The target is a BLUF domain protein from Sphaerotilaceae.

Target sequence: MLVRLVYASRARRDLSPHDLQDIVRRSREHNTVEGITGLLCHTDGVFIQVLEGSREAVNVRYKRIVADERHDQCTLIAYEEIGERRFAGWSMGQVNLHRLNPALLLKYGETQKLDPFRMTGRALTTLFEELVTAGAIECH

Starting antibody Fv, with heavy (HC) and light (LC) chains each numbered sequentially: VH: QVQLQQPGAELVKPGASVRLSCKASGYNFTRHYIYWVRQRPGQGLQSIGGIFPLDGYKNFNERFKTKATLTVDKSSSIAYLQLNSLTSEDSAVYYCTREDWVHYQSYLAYWGQGTLVTVSA VL: DIQMTQTTSSLSASLGDRVTISCRASQDDEYSVNWYQQKPDGTVKLLIYYTKKLFSGVSSRFSGSGSGTDYSLTIKNLEQEDIATYFCQQSFISKKTFGGGTKLEIK

The predicted pose of the binder on its target:
Amino acid sequence: MLVRLVYASRARRDLSPHDLQDIVRRSREHNTVEGITGLLCHTDGVFIQVLEGSREAVNVRYKRIVADERHDQCTLIAYEEIGERRFAGWSMGQVNLHRLNPALLLKYGETQKLDPFRMTGRALTTLFEELVTAGAIECH
Amino acid sequence: QVQLQQPGAELVKPGASVRLSCKASGYNFTRHYIYWVRQRPGQGLQSIGGIFPLDGYKNFNERFKTKATLTVDKSSSIAYLQLNSLTSEDSAVYYCTREDWVHYQSYLAYWGQGTLVTVSA
Amino acid sequence: DIQMTQTTSSLSASLGDRVTISCRASQDDEYSVNWYQQKPDGTVKLLIYYTKKLFSGVSSRFSGSGSGTDYSLTIKNLEQEDIATYFCQQSFISKKTFGGGTKLEIK
Repeated sequence: MLVRLVYASRARRDLSPHDLQDIVRRSREHNTVEGITGLLCHTDGVFIQVLEGSREAVNVRYKRIVADERHDQCTLIAYEEIGERRFAGWSMGQVNLHRLNPALLLKYGETQKLDPFRMTGRALTTLFEELVTAGAIECH
Repeated sequence: QVQLQQPGAELVKPGASVRLSCKASGYNFTRHYIYWVRQRPGQGLQSIGGIFPLDGYKNFNERFKTKATLTVDKSSSIAYLQLNSLTSEDSAVYYCTREDWVHYQSYLAYWGQGTLVTVSA
Repeated sequence: DIQMTQTTSSLSASLGDRVTISCRASQDDEYSVNWYQQKPDGTVKLLIYYTKKLFSGVSSRFSGSGSGTDYSLTIKNLEQEDIATYFCQQSFISKKTFGGGTKLEIK
């Protein structure tokens, strides 16, 4: 049984590119072992993460993330059973927002700013699929 | 049970190099970073950097990039810290420690007993 | 980079006391704080991780609290074995920033 989980959480706004790359790298290390695929985006101190995998692996992963008491601001945006993965090519892909067309944000959101707390999980997932098609995913 | 074994002491001369070892047991060595932490006499703890044994990826403190080299021997489960061009300011206790992490937070769960490096003419 | 400050470098207390050791982050970056004990012989152990979670095998006399920039470690019913230096550390995955340490002595 495959599931897709989308959540947002808060992080330090002034994260350096090196810090973000390290976070993504460590996510890949865990994901590879657990058969999890997905994407990570960081914008204005907010992480947005898409996780795809077995129900058990994804549930265990999310429980561990939420148990991190500093980030009790974790917001589950979507959780759904899926017939197929959309981001199977990445143990964890990093979204490059510099390649984002602002009109694309308006297509799925209320403004030209990416705000996961005002978007459905399906809108976020579809947006990320378009970013993948546009070559906006960094592989480091 | 997780154990990190370090030799107790190393006496070295100024200008020499030394390679400190940290033998890990009781867990899958390749799946956890090993960090090295320095404590100079009368001072606090300072991270030197860490290495992920599976692929040798390193996360260095910039202050130590030329002073220190991190390596591992996966087959024997040993992490190494090499210190170059030693001066009296490098006299310190050097700890190895195993990191545990989830997402973007971590802690240093298990510690070696430390190796006292004394740099003396 | 964040700095972790333990303004009290040395603290004396009596057996049986309740002691609080403070740690302040230079800014609130939404990360937790870990606490370590270093015995006089140099042995270092994790006590508390992610601000208030007690590590396996650690006495429940130890507890942690805090939020924002202000964090503390509390030791109740002080015992002789608690003679040590206590370090706070920011829990961020890339940085291993420690406080300067607070040395605890028993009168």

Every structure and outcome here comes from computation rather than measurement.

## Step 1: HC Y33N

Problem: Is HC Y33N predicted to weaken or strengthen association with the target?

Solution: Weaken it. In CDR-H1, HC Tyr33 lies against target Arg26 and Glu29, while asparagine only grazes Arg26. The shorter side chain probably covers too little of this helix.

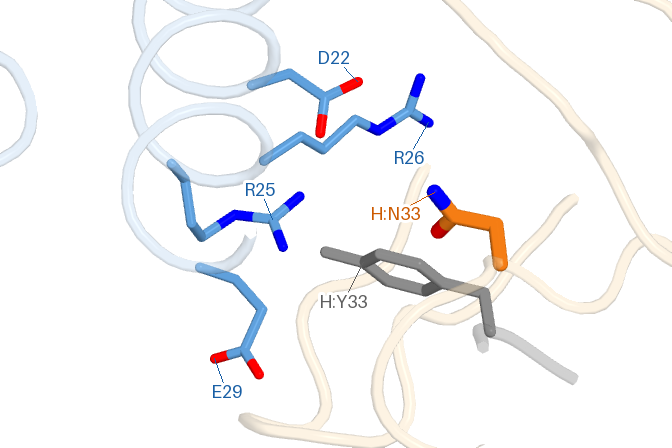
HC Y33N near target Arg26 and Glu29, with the old side chain gray, the new one orange and target residues blue. In every panel, a dashed line is a polar contact in that particular model; the discussion ignores those that don't recur across predictions.

## Step 2: HC W101H, LC I93K

Problem: True or false: HC W101H with LC I93K would favor predicted binding over the parent sequence.

Solution: False; they strongly disfavor it. HC Trp101 in CDR-H3 covers target Arg26 and His30, and LC Ile93 in CDR-L3 meets target Ile23 and Arg26. The variant cannot be placed reliably. A smaller ring or a positive charge beside Arg26 could be responsible.

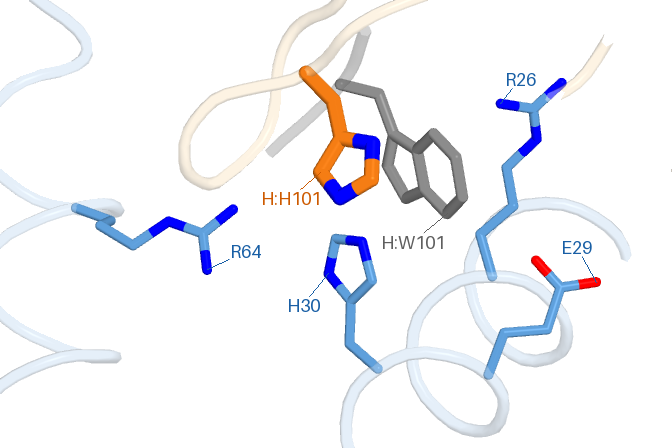
HC W101H near target Arg26 and His30, overlaid on the parent's pose.

## Step 3: LC F92G

Problem: Does LC F92G favor or disfavor modelled binding?

Solution: It disfavors it. LC Phe92 rests against target Asp19, and the glycine variant's pose is uncertain. Removing the ring may both cost contact surface and loosen CDR-L3.

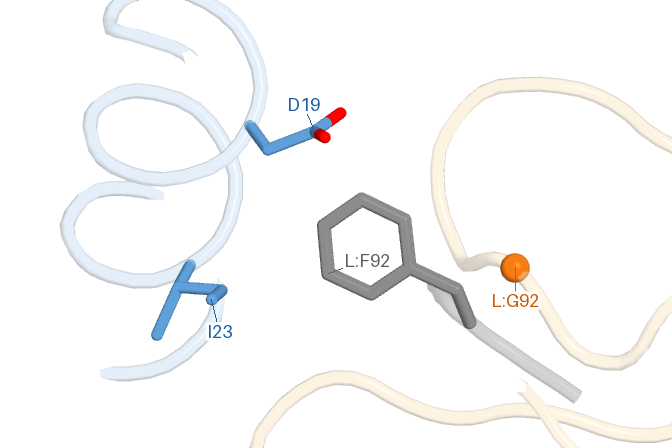
LC F92G near target Asp19 and Ile23.

## Step 4: HC Y33L, Y104M

Problem: What's the verdict on HC Y33L with HC Y104M?

Solution: Unfavorable, with weaker predicted binding. HC Leu33 keeps target Arg26 but loses Glu29. In CDR-H3, HC Met104 retains target Ile23 and Phe47 and adds Ala11, but gives up His71 and a hydrogen bond to the Arg10 backbone. Either site may prefer an aromatic ring.

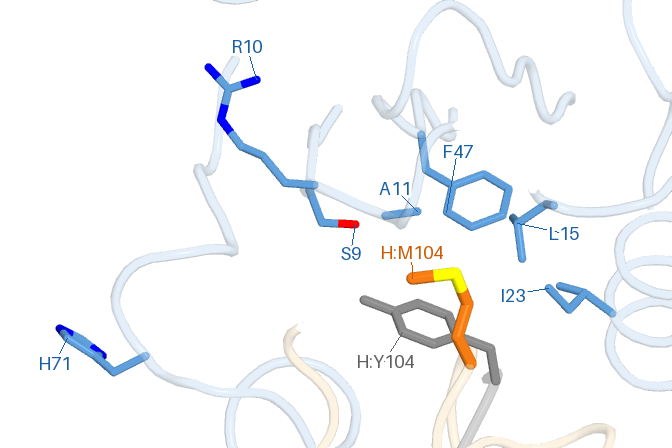
HC Y104M among target Ala11, Ile23, Phe47 and His71.

## Step 5: HC D55W, LC Y31Q

Problem: Claim: the parent sequence and a variant with HC D55W and LC Y31Q are expected to bind about equally. True or false?

Solution: False; the variant is predicted to bind far worse. HC Asp55 in CDR-H2 sits near the like-charged target Glu29, and LC Tyr31 in CDR-L1 touches target Arg12. No dependable pose emerges. Added bulk or the lost tyrosine ring may outweigh any relief from repulsion.

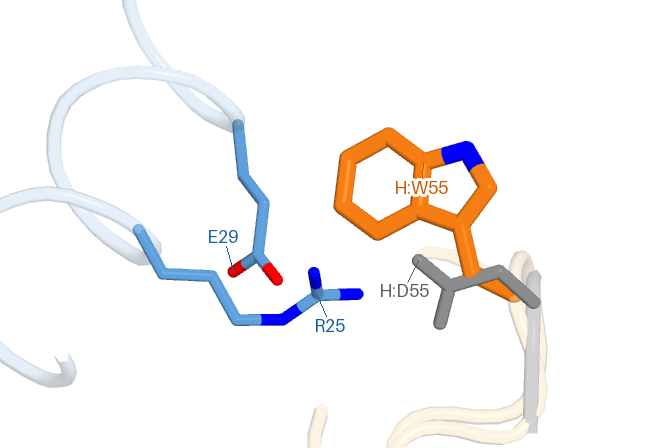
HC D55W near target Arg25 and Glu29, overlaid on the parent's pose.

## Step 6: HC Y35H, Y57L, Y104R

Problem: Do HC Y35H, Y57L and Y104R weaken or strengthen the predicted association?

Solution: They weaken it greatly. HC Tyr35 hydrogen-bonds to target Arg26, HC Tyr57 leans on target Arg25, and HC Tyr104 contacts target Ile23, Phe47 and His71. Putting arginine in that largely nonpolar spot is one plausible cost, but the variant's placement is too uncertain to assign blame.

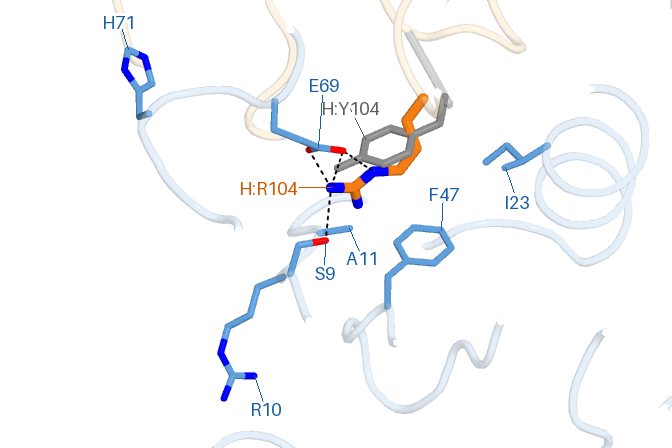
HC Y104R among target Ile23, Phe47 and His71.

## Step 7: HC W101S, LC E30S

Problem: True or false: HC W101S with LC E30S would favor predicted binding.

Solution: False; it is about unchanged, and the parent sequence stays. HC Ser101 trades tryptophan's broad contact for a hydrogen bond to target His30. In CDR-L1, LC Ser30 keeps a backbone hydrogen bond to target Arg70 and touches Arg12, while LC Asp29 loses its salt bridge to that same Arg12. Gains and losses may cancel.

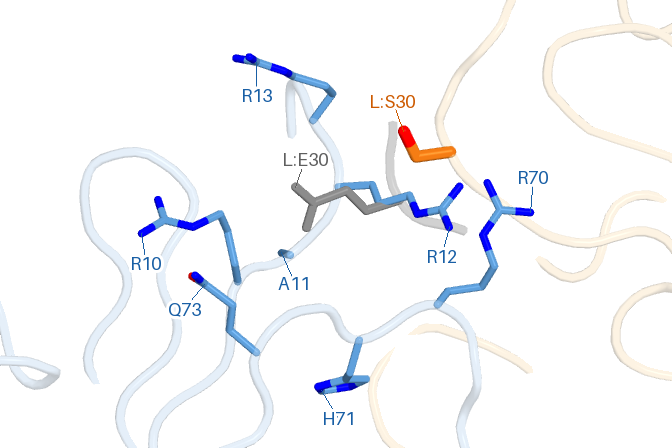
LC E30S near target Arg12 and Arg70.

## Step 8: HC F52R, D55W, LC F92R

Problem: Do HC F52R, HC D55W and LC F92R favor or disfavor modelled binding?

Solution: They disfavor it sharply. HC Phe52 and Asp55 face target Glu29, and LC Phe92 faces target Asp19. Arginines could pair with those acids, yet no reliable complex forms in the model. Lost rings or tryptophan's bulk may matter more.

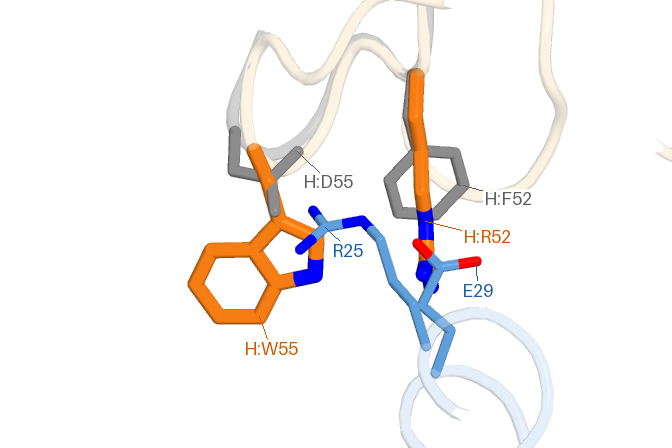
HC F52R and D55W near target Arg25 and Glu29, overlaid on the parent's pose.

## Step 9: LC D29E

Problem: What's the verdict on LC D29E?

Solution: Neutral for predicted binding, so it is not kept. The longer acid preserves the salt bridge to target Arg12 but approaches the like-charged target Asp14. Hydrogen bonds elsewhere reshuffle with no apparent net benefit.

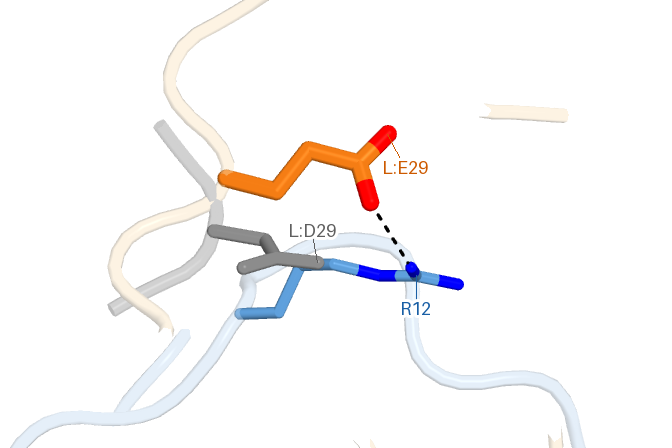
LC D29E beside target Arg12.

## Step 10: LC E30S

Problem: Claim: the LC E30S variant and the parent sequence are expected to bind about equally. True or false?

Solution: False; the variant is predicted to bind better and becomes the parent sequence. Serine only brushes target Arg70, losing the backbone hydrogen bond, so local contacts don't explain the gain. Elsewhere, HC Arg31 forms a salt bridge with target Glu29, and HC Tyr33 and Asn59 replace LC Ser94 in hydrogen-bonding to target Asp22. In hindsight, HC W101S probably offset this benefit in step 7.

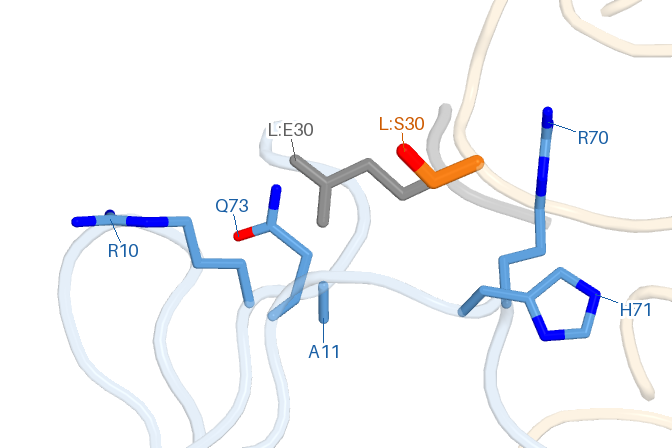
LC E30S near target Arg70 and His71.

## Step 11: HC R31Y

Problem: Is HC R31Y predicted to weaken or strengthen the association?

Solution: Weaken it. This CDR-H1 position swaps its salt bridge with target Glu29 for contact with target Val33. HC Trp101 also loses a hydrogen bond to target His30, and LC Asp28 a salt bridge to target Arg70, so the cost may be spread across the interface.

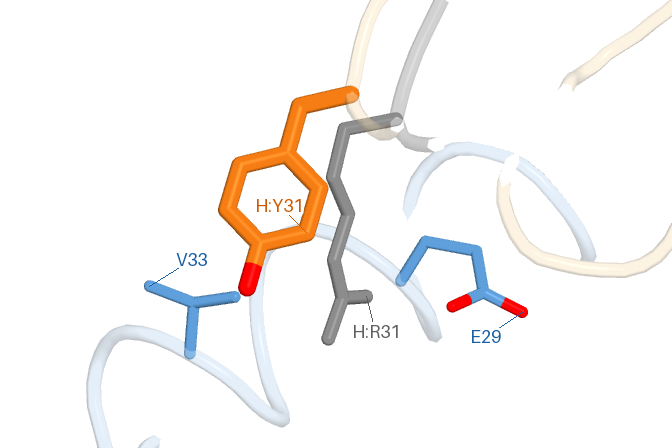
HC R31Y near target Glu29 and Val33.

## Step 12: HC V102G, Y104F

Problem: True or false: HC V102G with HC Y104F would favor predicted binding.

Solution: True, and both join the parent sequence. HC Val102 touched target Arg64 and made a backbone hydrogen bond to Arg61, whereas glycine makes only glancing contacts. HC Phe104 gives up a hydrogen bond to target Ser9, keeps Ile23 and Phe47, and adds Glu69 and a backbone hydrogen bond to Asp68. The pose shifts, and HC Arg31 loses its bridge to target Glu29. Glycine may let the loop settle differently, though neither mutation is tested alone.

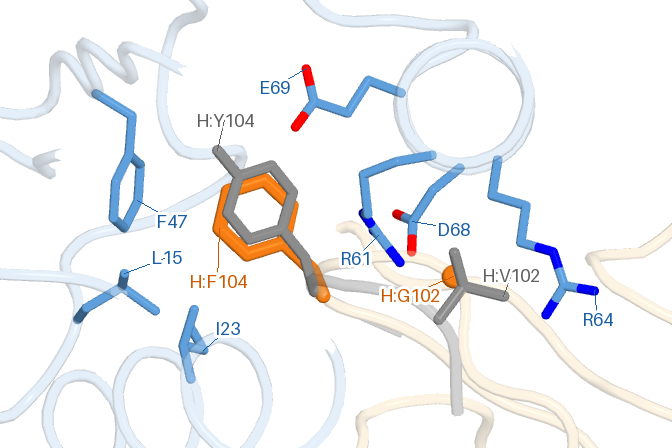
HC Y104F and V102G near target Ile23, Phe47, Arg64 and Asp68.

## Step 13: HC D100E, LC S94D, K95R

Problem: Do HC D100E, LC S94D and LC K95R favor or disfavor modelled binding?

Solution: They favor it, and all three carry forward. Two positions that lacked lasting contacts now form salt bridges: HC Glu100 with target Arg64, and LC Arg95 with target Asp19. LC Asp94 replaces a hydrogen bond to target Asp22 with a like-charge encounter. The added reach of glutamate and arginine may outweigh that repulsion.

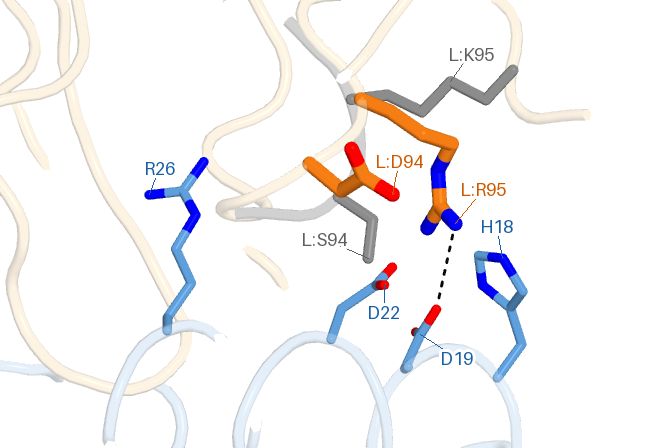
LC S94D and K95R near target Asp19, Asp22 and Arg26.

## Step 14: HC W101N

Problem: What's the verdict on HC W101N?

Solution: Unfavorable, with much weaker predicted binding. HC Trp101 now spans target Arg26, Ser27, His30 and Arg61, with a backbone hydrogen bond to Arg64. Of these, asparagine keeps only His30. As with serine, a hydrogen bond there seems a poor substitute for the large ring.

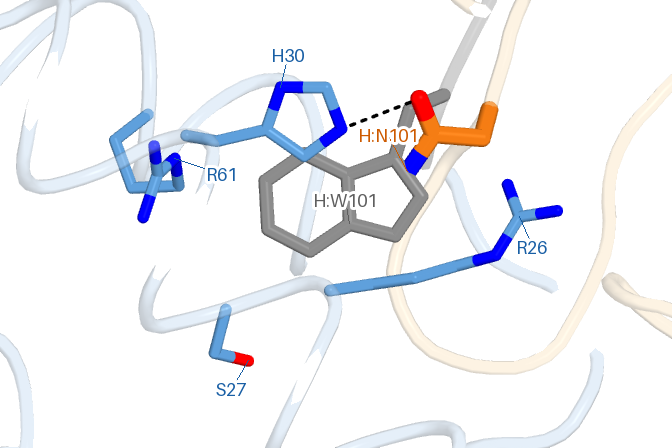
HC W101N among target Arg26, Ser27, His30 and Arg61.

## Step 15: LC I93L

Problem: Claim: the LC I93L variant and the parent sequence are expected to bind about equally. True or false?

Solution: False; the variant is predicted to bind better and becomes the parent sequence. Leucine keeps target Asp22, Ile23 and the backbone hydrogen bond to Arg26, while shifting its packing from Arg26 to Asp19. Its different branching may fit this helix better while staying nonpolar.

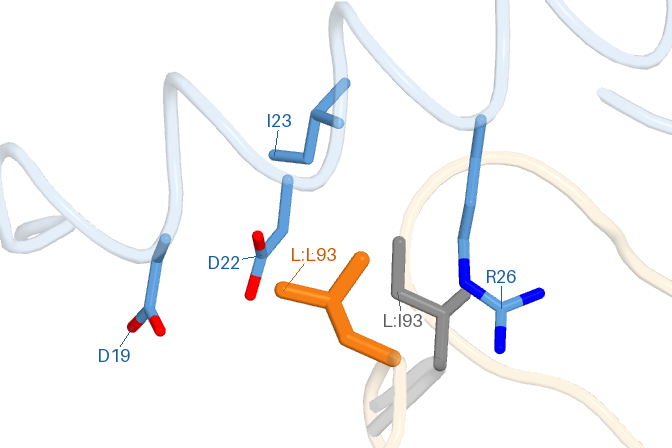
LC I93L along target Asp19, Asp22, Ile23 and Arg26.

## Step 16: HC R31Y, F104W, LC D28Q

Problem: Do HC R31Y, HC F104W and LC D28Q weaken or strengthen the predicted association?

Solution: Neither, so the parent sequence stays. HC Tyr31 keeps target Val33 but loses a salt bridge to Glu34, and LC Gln28 loses one to target Arg13. HC Trp104 retains most of phenylalanine's contacts and adds target Ala11. The site appears to tolerate a larger ring, though its separate effect is unknown.

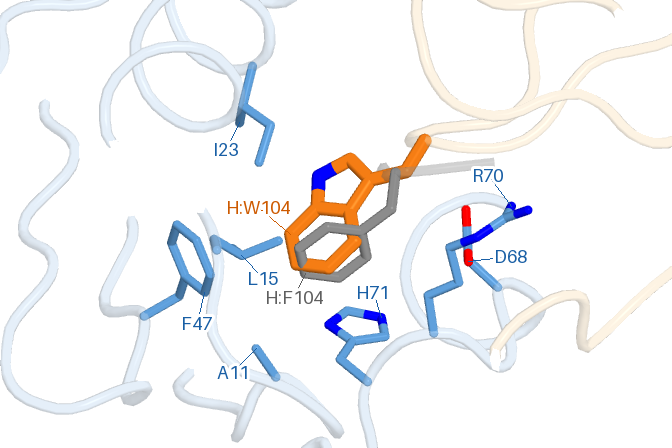
HC F104W among target Ala11, Leu15, Ile23 and Phe47.

## Step 17: HC R31G, H103L

Problem: True or false: HC R31G with HC H103L would favor predicted binding.

Solution: True, and both are kept. HC Gly31 loses the salt bridge to target Glu34 and only skims His30 and Val33. In CDR-H3, HC Leu103 gives up a hydrogen bond to target Tyr7 and contacts with Ile65 and His71, but reaches Ile23 and keeps its backbone bond to Asp68. A nonpolar match with Ile23 may help, though the contacts, mostly losses, don't clearly explain the gain.

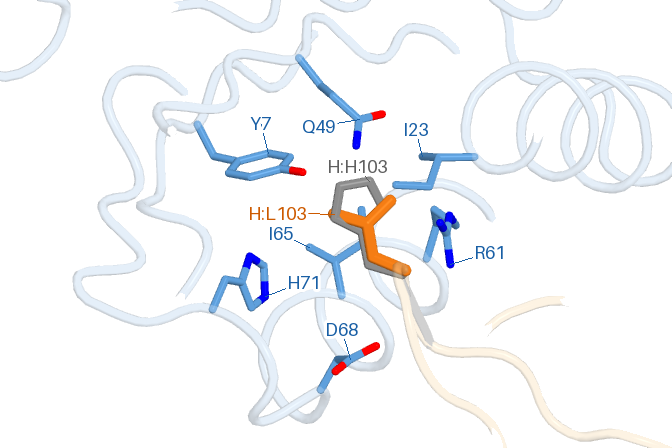
HC H103L near target Tyr7, Ile23, Asp68 and His71.

## What the target wants

The best design carries HC R31G, D100E, V102G, H103L and Y104F, plus LC E30S, I93L, S94D and K95R. It has a confidently modelled interface and is predicted to bind far better than the starting antibody.

Final sequence: VH: QVQLQQPGAELVKPGASVRLSCKASGYNFTGHYIYWVRQRPGQGLQSIGGIFPLDGYKNFNERFKTKATLTVDKSSSIAYLQLNSLTSEDSAVYYCTREEWGLFQSYLAYWGQGTLVTVSA VL: DIQMTQTTSSLSASLGDRVTISCRASQDDSYSVNWYQQKPDGTVKLLIYYTKKLFSGVSSRFSGSGSGTDYSLTIKNLEQEDIATYFCQQSFLDRKTFGGGTKLEIK

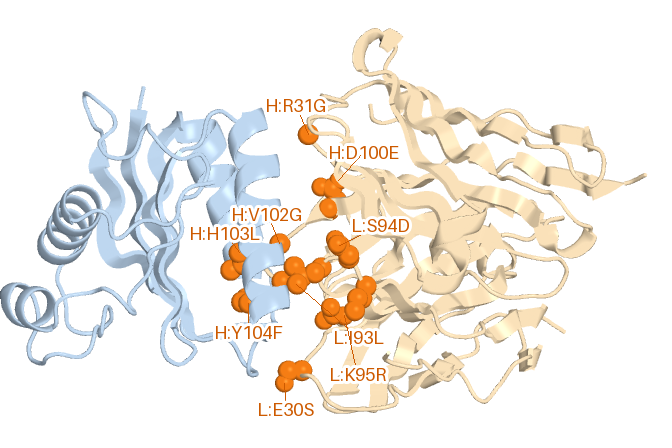
The final complex, with the target pale blue, the binder pale orange and mutated side chains as orange spheres.

The predictions favor large rings along the target helix running through Arg26, Glu29 and His30, especially HC Trp101 and Tyr33. They also favor nonpolar side chains around target Leu15, Ile23 and Phe47, supplied by HC Phe104 and Leu103 and by LC Phe92 and Leu93. Serine is preferred to glutamate at LC 30, and glycine is accepted at HC 31 and 102, although each glycine arrived with another mutation.

Charged partners surround this core in the final model. HC Glu99 pairs with target Arg26, HC Glu100 with target Arg64, LC Asp94 with target Arg25 and Arg26, LC Asp28 with target Arg13, and LC Arg95 with target Asp19. The CDR-H3 backbone hydrogen-bonds to target Asp68.

The predictions argue against shrinking HC Trp101, HC Tyr33 or LC Phe92. Less certainly, since these changes came only in combinations, they discourage tryptophan at HC 55 and positive charges in place of the nonpolar or aromatic residues at HC 52 and 104 or LC 92 and 93.